Biochemist: A phenylalanine sits on one strand of this target, with lysine and arginine close by. The protein is DNA-directed RNA polymerases II and V subunit 8A-like, from Cucurbita.

The target sequence is MVELLFDDIFKIERLNPDGKKFDKVTRIEAKSEKFDMFMHLDINTEIYNLKEGEKFSMALAPTLNLDGTPDTGYFLQGNRKSLADRYEYVMHGKLFRISESSGHGGKAEIDASFGGLLMMLKGDPSHCSKFELDQRLFLLIRKV

The starting minibinder, 81 residues long, is GPPPPLTEEEKEEVIELIMEFLRNRFPERDEKEFEEMKERLKSMTPEEVEKDADTFGLLISYGPGTKEKRIEMAKEIVKKQ

Predicted starting complex, target first:
């Protein structure tokens, strides 16, 4: 079974928190239950509808292969079983920034881009140890 | 055949598009953080910058037409942000 980079349940607290409307994209603001992570995440709401107060499970994975073997870049190949089969919304992207505040109660910030849809994940660094700068990853969502 | 890689001038132009895209999406971030990202991009090869732009949805490494056309389209993508 593939080892996930991150796995938690998020509750959506706000939509478009900056008051800006983006064409076909909604920025959600959410808080996670297990690791108390704060997240901004851009979603294509034409194809996947999320609303304030809803909860969703989110996983970050280095590969969709269930055996954990590296992704070769051939998505939707033939009859392969995929981690994506367990989720409702999947994006492929790149982790492009890892930052850690050195102040009291330091926080880690993790940024990824999924073809221009951005994730910012913020919280205790102890929950962010599996992330590597410039790694390719999948973001997977299902409603719970 | 595939179009040639970005020239150094085109690479710099694409880097500025990436930076503008990020500044628009993170308006509250410290300028120091953007300066660090820009320096990382400047250290990349033209081919690496093309692929990095694509991760932000700017479609420089692949997409229709010439690299010049793709850069024009990327400008429109950033403008809509």

How do they meet?

Structural biologist: Every structure and binding effect here is computed, not measured. That phenylalanine is the target's Phe96, and the binder's Leu22, Met37 and Phe56 gather around it. Binder Phe21 and Phe26 rest on target Leu118, with salt bridges around these nonpolar contacts. This design is our baseline, the one to beat, until a candidate replaces it.

Biochemist: The first candidate has tyrosine in place of Phe21, lysine in place of Arg25 and lysine in place of Glu33. What happens?

Structural biologist: Predicted binding is much weaker, with no reliable pose. In the baseline, Arg25 on helix 1 pairs with target Asp42, and Glu33 on helix 2 with target Arg97. Lysine at 33 would turn attraction into repulsion, though the three swaps can't be separated.

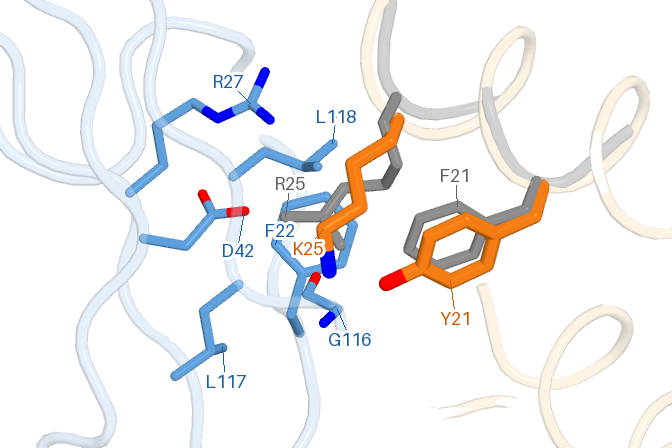
Lysine in place of Arg25 and tyrosine in place of Phe21, overlaid on the baseline pose near target Asp42 and Leu118, with old side chains gray, new ones orange and target residues blue. In every panel, a dashed line is a polar contact in that particular model; some don't hold up in repeat predictions, and the text doesn't count them.

Biochemist: How about lysine in place of Leu22 and tryptophan in place of Phe26?

Structural biologist: That comes out far behind in the prediction, and the docking is uncertain. Leu22, on helix 1, touches target Phe96, while Phe26, in the following loop, touches target Leu118. A charge or a larger ring could plausibly upset that nonpolar patch.

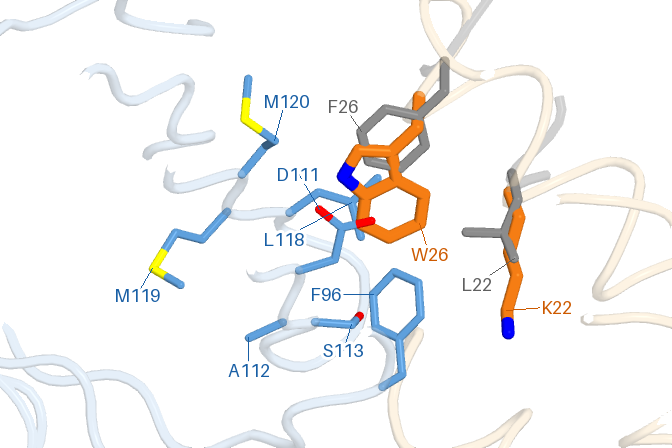
Lysine in place of Leu22 and tryptophan in place of Phe26, overlaid on the baseline pose by target Phe96 and Leu118.

Biochemist: And glutamine in place of Glu33, lysine in place of Arg40 and histidine in place of Asp54?

Structural biologist: Much weaker predicted binding, without a trustworthy complex. Arg40 on helix 2 normally bridges to target Asp134 and hydrogen-bonds to the Phe96 backbone, which lysine may not manage at once. Glutamine also removes the charge facing target Arg97. Asp54, on helix 3, only grazes the target.

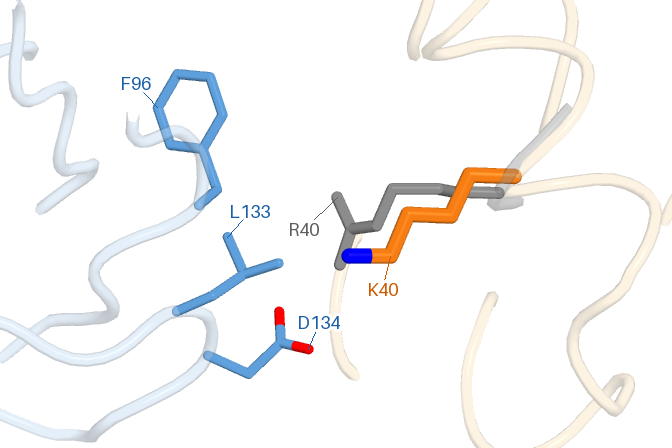
Lysine in place of Arg40, overlaid on the baseline pose near target Phe96, Leu133 and Asp134.

Biochemist: What about tyrosine in place of Phe21 with alanine in place of Phe56?

Structural biologist: The pair falls far behind in the prediction and finds no convincing pose. Phe56 on helix 3 covers target Phe96 and Ser113, so alanine probably leaves a gap. Tyrosine may contribute too, adding a hydroxyl where Phe21 meets target Gly116 and Leu118.

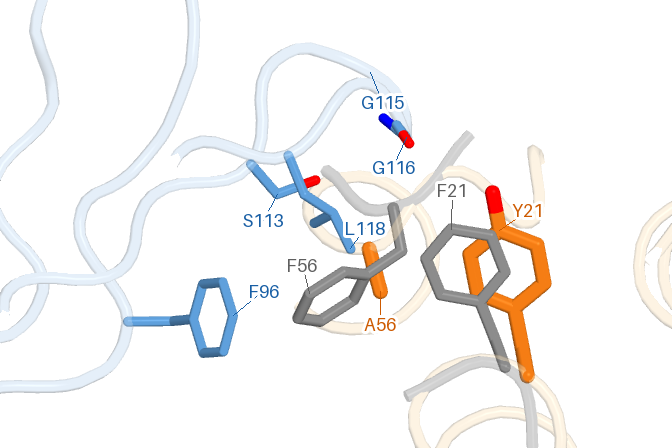
Alanine in place of Phe56 and tyrosine in place of Phe21, overlaid on the baseline pose by target Phe96 and Leu118.

Biochemist: Take tryptophan in place of Arg29, threonine in place of Glu33 and tryptophan in place of Phe56.

Structural biologist: Predicted binding is far weaker, and the placement is unreliable. The swaps remove the salt bridges from loop residue Arg29 to target Glu109 and Asp111, and from Glu33 to target Arg97. The bigger ring might also crowd target Phe96.

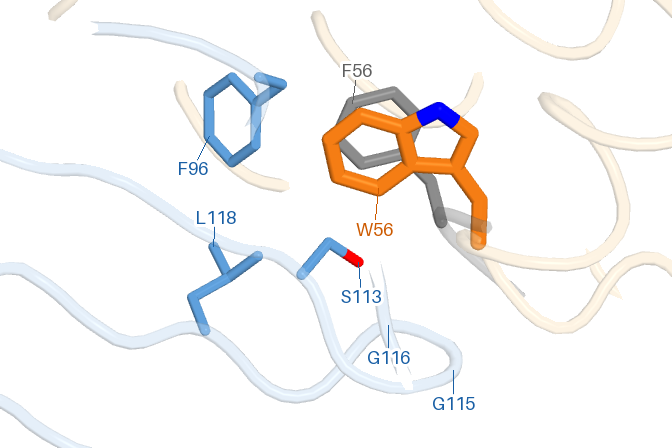
Tryptophan in place of Phe56, near target Phe96, Ser113 and Leu118.

Biochemist: What does histidine in place of Arg40 do alone?

Structural biologist: Predicted binding is about the same, so the baseline stays. Histidine still touches target Leu133 and hydrogen-bonds to Asp134, which may make up for losing the salt bridge and the bond to the Phe96 backbone. Elsewhere, binder Arg29 loses its bridge to target Glu109.

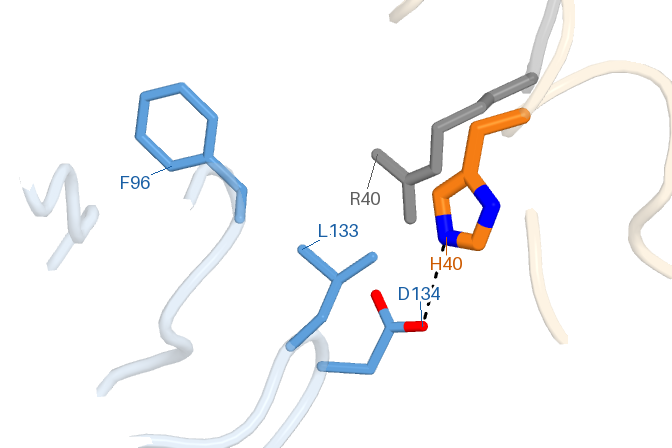
Histidine in place of Arg40, beside target Phe96, Leu133 and Asp134.

Biochemist: And phenylalanine in place of Leu22?

Structural biologist: It lands far behind in the prediction, with no dependable pose. Here a single swap is responsible. Both side chains are nonpolar, so I infer that the space beside target Phe96 suits leucine's shape better than a broad, rigid ring.

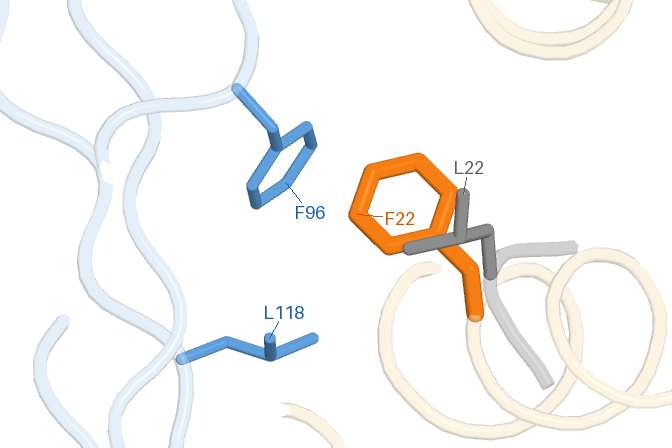
Phenylalanine in place of Leu22, near target Phe96 and Leu118.

Biochemist: Next is leucine in place of Phe26, glutamate in place of Arg29 and tyrosine in place of Arg40.

Structural biologist: Predicted binding is much weaker, and the model can't place the binder with confidence. Glutamate at 29 would face the target's acidic Glu109 and Asp111, a likely clash of charges. The changes against target Leu118 and Asp134 could also matter.

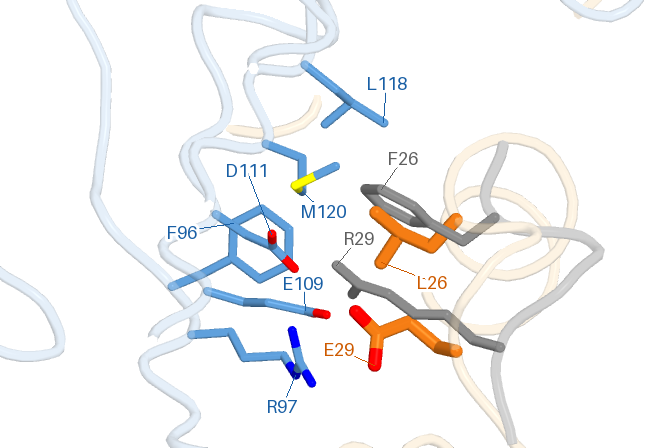
Glutamate in place of Arg29 and leucine in place of Phe26, overlaid on the baseline pose near target Glu109, Asp111 and Leu118.

Biochemist: How does glutamate in place of Asp52 fare with histidine in place of Phe56?

Structural biologist: Far behind in the prediction, with the docking unresolved. Asp52 on helix 3 pairs with target Lys94, and glutamate keeps that charge. I suspect the smaller, polar histidine covers target Phe96 poorly, but neither swap is isolated.

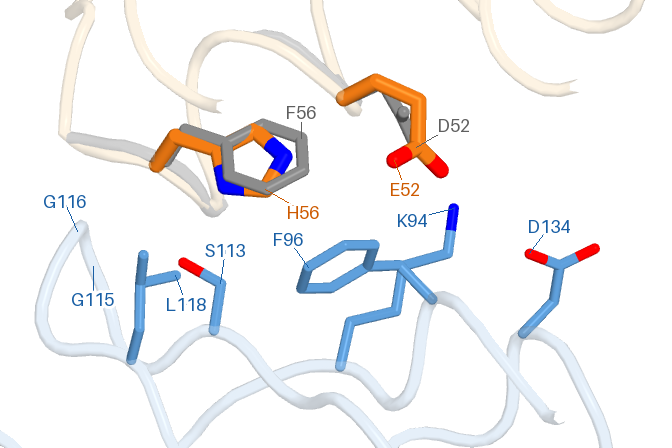
Histidine in place of Phe56 and glutamate in place of Asp52, overlaid on the baseline pose by target Lys94 and Phe96.

Biochemist: What about aspartate in place of Thr55?

Structural biologist: Predicted binding is stronger, and this becomes the baseline. Like threonine, aspartate on helix 3 lies against target Lys94 and makes backbone hydrogen bonds with Ser113, Gly115 and Gly116. It adds salt bridges to target Lys94 and Arg136, so the gain probably comes from placing an acid between two bases.

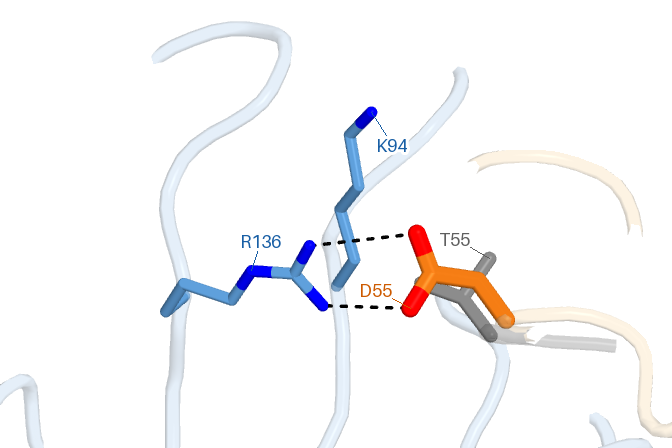
Aspartate in place of Thr55, with target Lys94 and Arg136.

Biochemist: Then threonine in place of Asp52 and glutamate in place of Lys79?

Structural biologist: This candidate comes out ahead in the prediction, and both swaps carry forward. The contacts don't explain it: position 52 gives up its bridge to target Lys94, and position 79, on helix 4, has no lasting contact either way. Perhaps Asp55 makes a second acid there unnecessary.

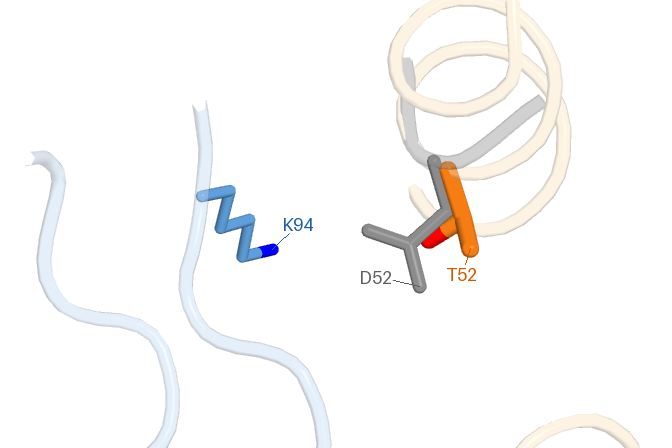
Threonine in place of Asp52, near target Lys94.

Biochemist: Consider glycine in place of Asn24, lysine in place of Arg40 and arginine in place of Lys80.

Structural biologist: Predicted binding is far weaker, with no credible pose. Of the three, only Arg40 holds the target steadily, at Phe96, Leu133 and Asp134. Lysine may substitute poorly, although glycine could also loosen helix 1.

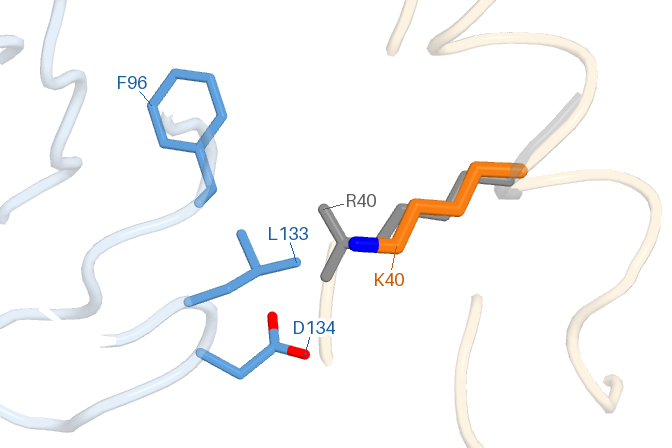
Lysine in place of Arg40, overlaid on the baseline pose beside target Phe96, Leu133 and Asp134.

Biochemist: And arginine in place of Phe26 with arginine in place of Lys51?

Structural biologist: Together they come out far behind in the prediction, and the complex is uncertain. Phe26 lies on target Leu118 and Met120 in this baseline, while Lys51 on helix 3 has no regular partner. Losing the ring might cost packing, but without a pose that is a guess.

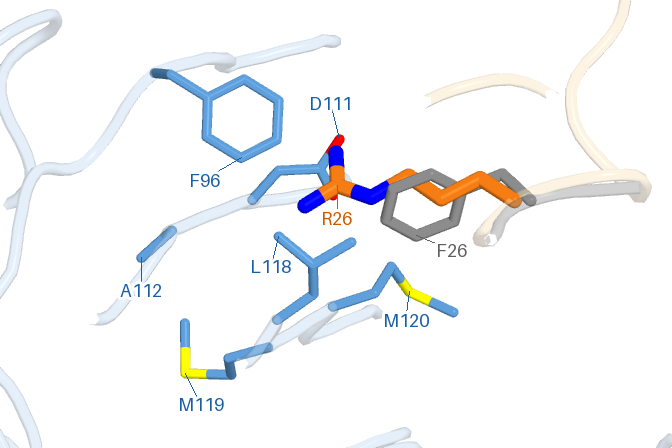
Arginine in place of Phe26, overlaid on the baseline pose near target Asp111, Leu118 and Met120.

Biochemist: What about arginine in place of Phe26, phenylalanine in place of Met37 and glycine in place of Leu59?

Structural biologist: Predicted binding is stronger, and all three enter the baseline. Arg26 keeps contact with target Leu118, forms a salt bridge with Asp111 and hydrogen-bonds to the Met119 backbone. On helix 2, Phe37 sits against target Phe96, which methionine was only brushing, though binder Leu22 loses that contact. Gly59, in a loop, has no steady partner. Arg26 evidently can fit, depending perhaps on the accompanying swaps.

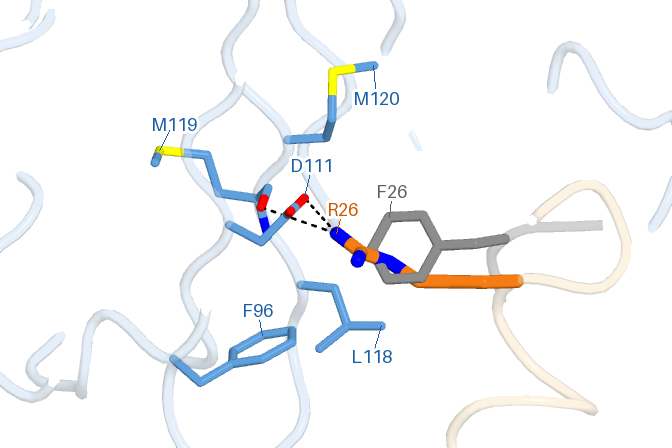
Arginine in place of Phe26, among target Asp111, Leu118 and Met119.

Biochemist: Now methionine in place of Glu33 and glycine in place of Asp55?

Structural biologist: That comes out behind in the prediction. Methionine still touches target Arg97 but can't pair with its charge. Glycine keeps backbone bonds to target Ser113 and Gly115, yet loses the one to Gly116 and the bridges to Lys94 and Arg136. Binder Arg26 also lets go of target Asp111. The lost charge pairs probably explain the drop.

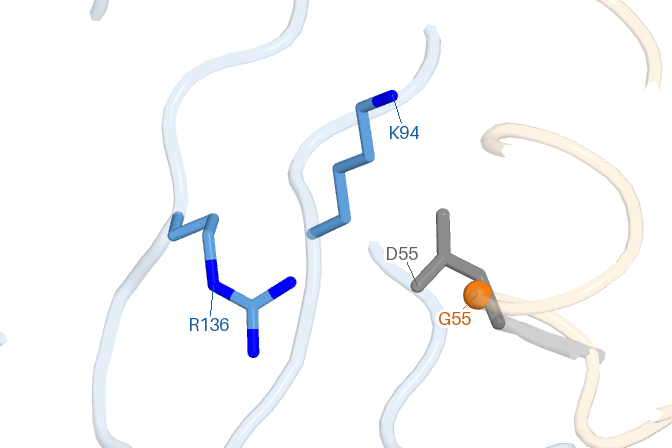
Glycine in place of Asp55, near target Lys94 and Arg136.

Biochemist: How about leucine in place of Phe21, asparagine in place of Phe56 and lysine in place of Gly57?

Structural biologist: Much weaker predicted binding, and no pose to rely on. The swaps remove two rings from around target Leu118, including the one covering Phe96. Lysine might also crowd the spot where loop residue Gly57 skims target Gly115 and Gly116.

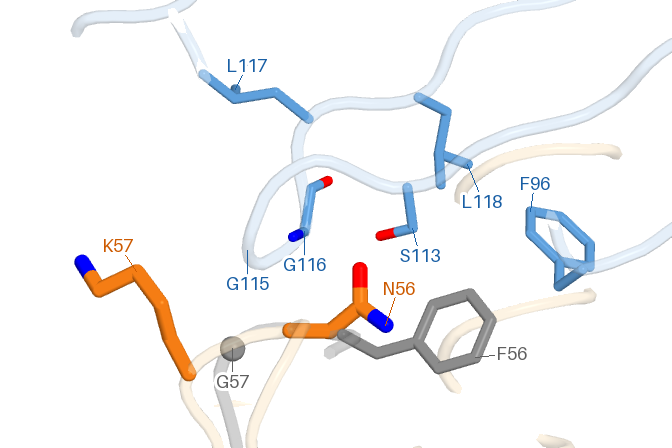
Asparagine in place of Phe56 and lysine in place of Gly57, overlaid on the baseline pose by target Phe96, Gly115 and Gly116.

Biochemist: What happens with phenylalanine in place of Arg26 and threonine in place of Asp55?

Structural biologist: Restoring those starting residues makes predicted binding much weaker. Contact with target Leu118 and the backbone bonds at 55 survive, but the bridges to target Asp111, Lys94 and Arg136 go, as does the bond to Met119. That suggests these polar links matter, without showing each position's share.

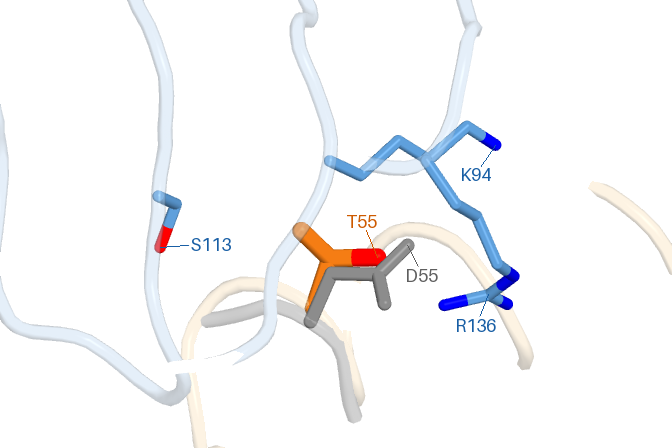
Threonine in place of Asp55, with target Lys94, Ser113 and Arg136.

Biochemist: And lysine in place of Glu12, arginine in place of Lys51 and glutamate in place of Met73?

Structural biologist: The candidate comes out ahead in the prediction, and all three are kept. Arg51 lies against target Arg136 despite their like charges; arginines can stack their flat ends. Positions 12 and 73, on helices 1 and 4, make no steady contact. Meanwhile binder Leu22 settles onto target Phe96 and Leu118, and Thr52 hydrogen-bonds to target Lys94. No single swap can claim the gain.

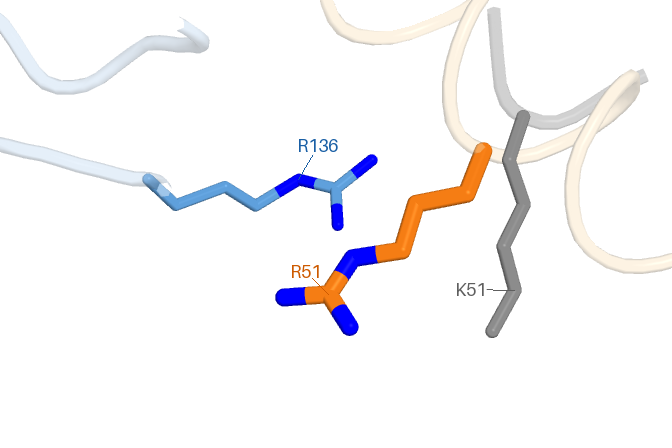
Arginine in place of Lys51, beside target Arg136.

Biochemist: Which design is best overall?

Structural biologist: That last one, with a confidently modelled interface and far stronger predicted binding than the start. It carries Lys12, Arg26, Phe37, Arg51, Thr52, Asp55, Gly59, Glu73 and Glu79.

Its sequence is GPPPPLTEEEKKEVIELIMEFLRNRRPERDEKEFEEFKERLKSMTPEEVERTADDFGLGISYGPGTKEKRIEEAKEIVEKQ

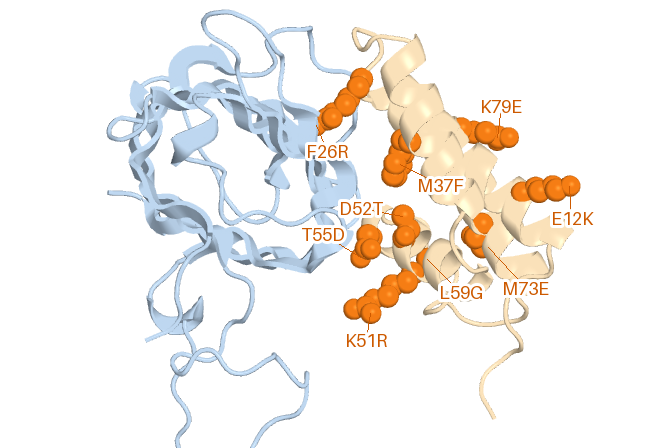
The final complex, with the target pale blue, the binder pale orange and side chains that differ from the start as orange spheres.

Biochemist: So what does this target want from a binder?

Structural biologist: The predictions favor a fitted nonpolar center ringed by matched charges. Binder Leu22, Phe37 and Phe56 cover target Phe96, with Phe21 against target Gly116. Around them, they favor aspartate at 55, near target Lys94 and Arg136, and glutamate at 33, facing target Arg97. Arginines at 25, 26 and 29 meet the target's acidic Asp42, Glu109 and Asp111, with 26 favored only in combination. Position 40 takes arginine or histidine opposite target Asp134.

They argue against phenylalanine at 22. Less certainly, since these swaps come in groups, they discourage replacing Phe21 or Phe56, putting lysine at 40, and removing or reversing the charges at 29, 33 and 55.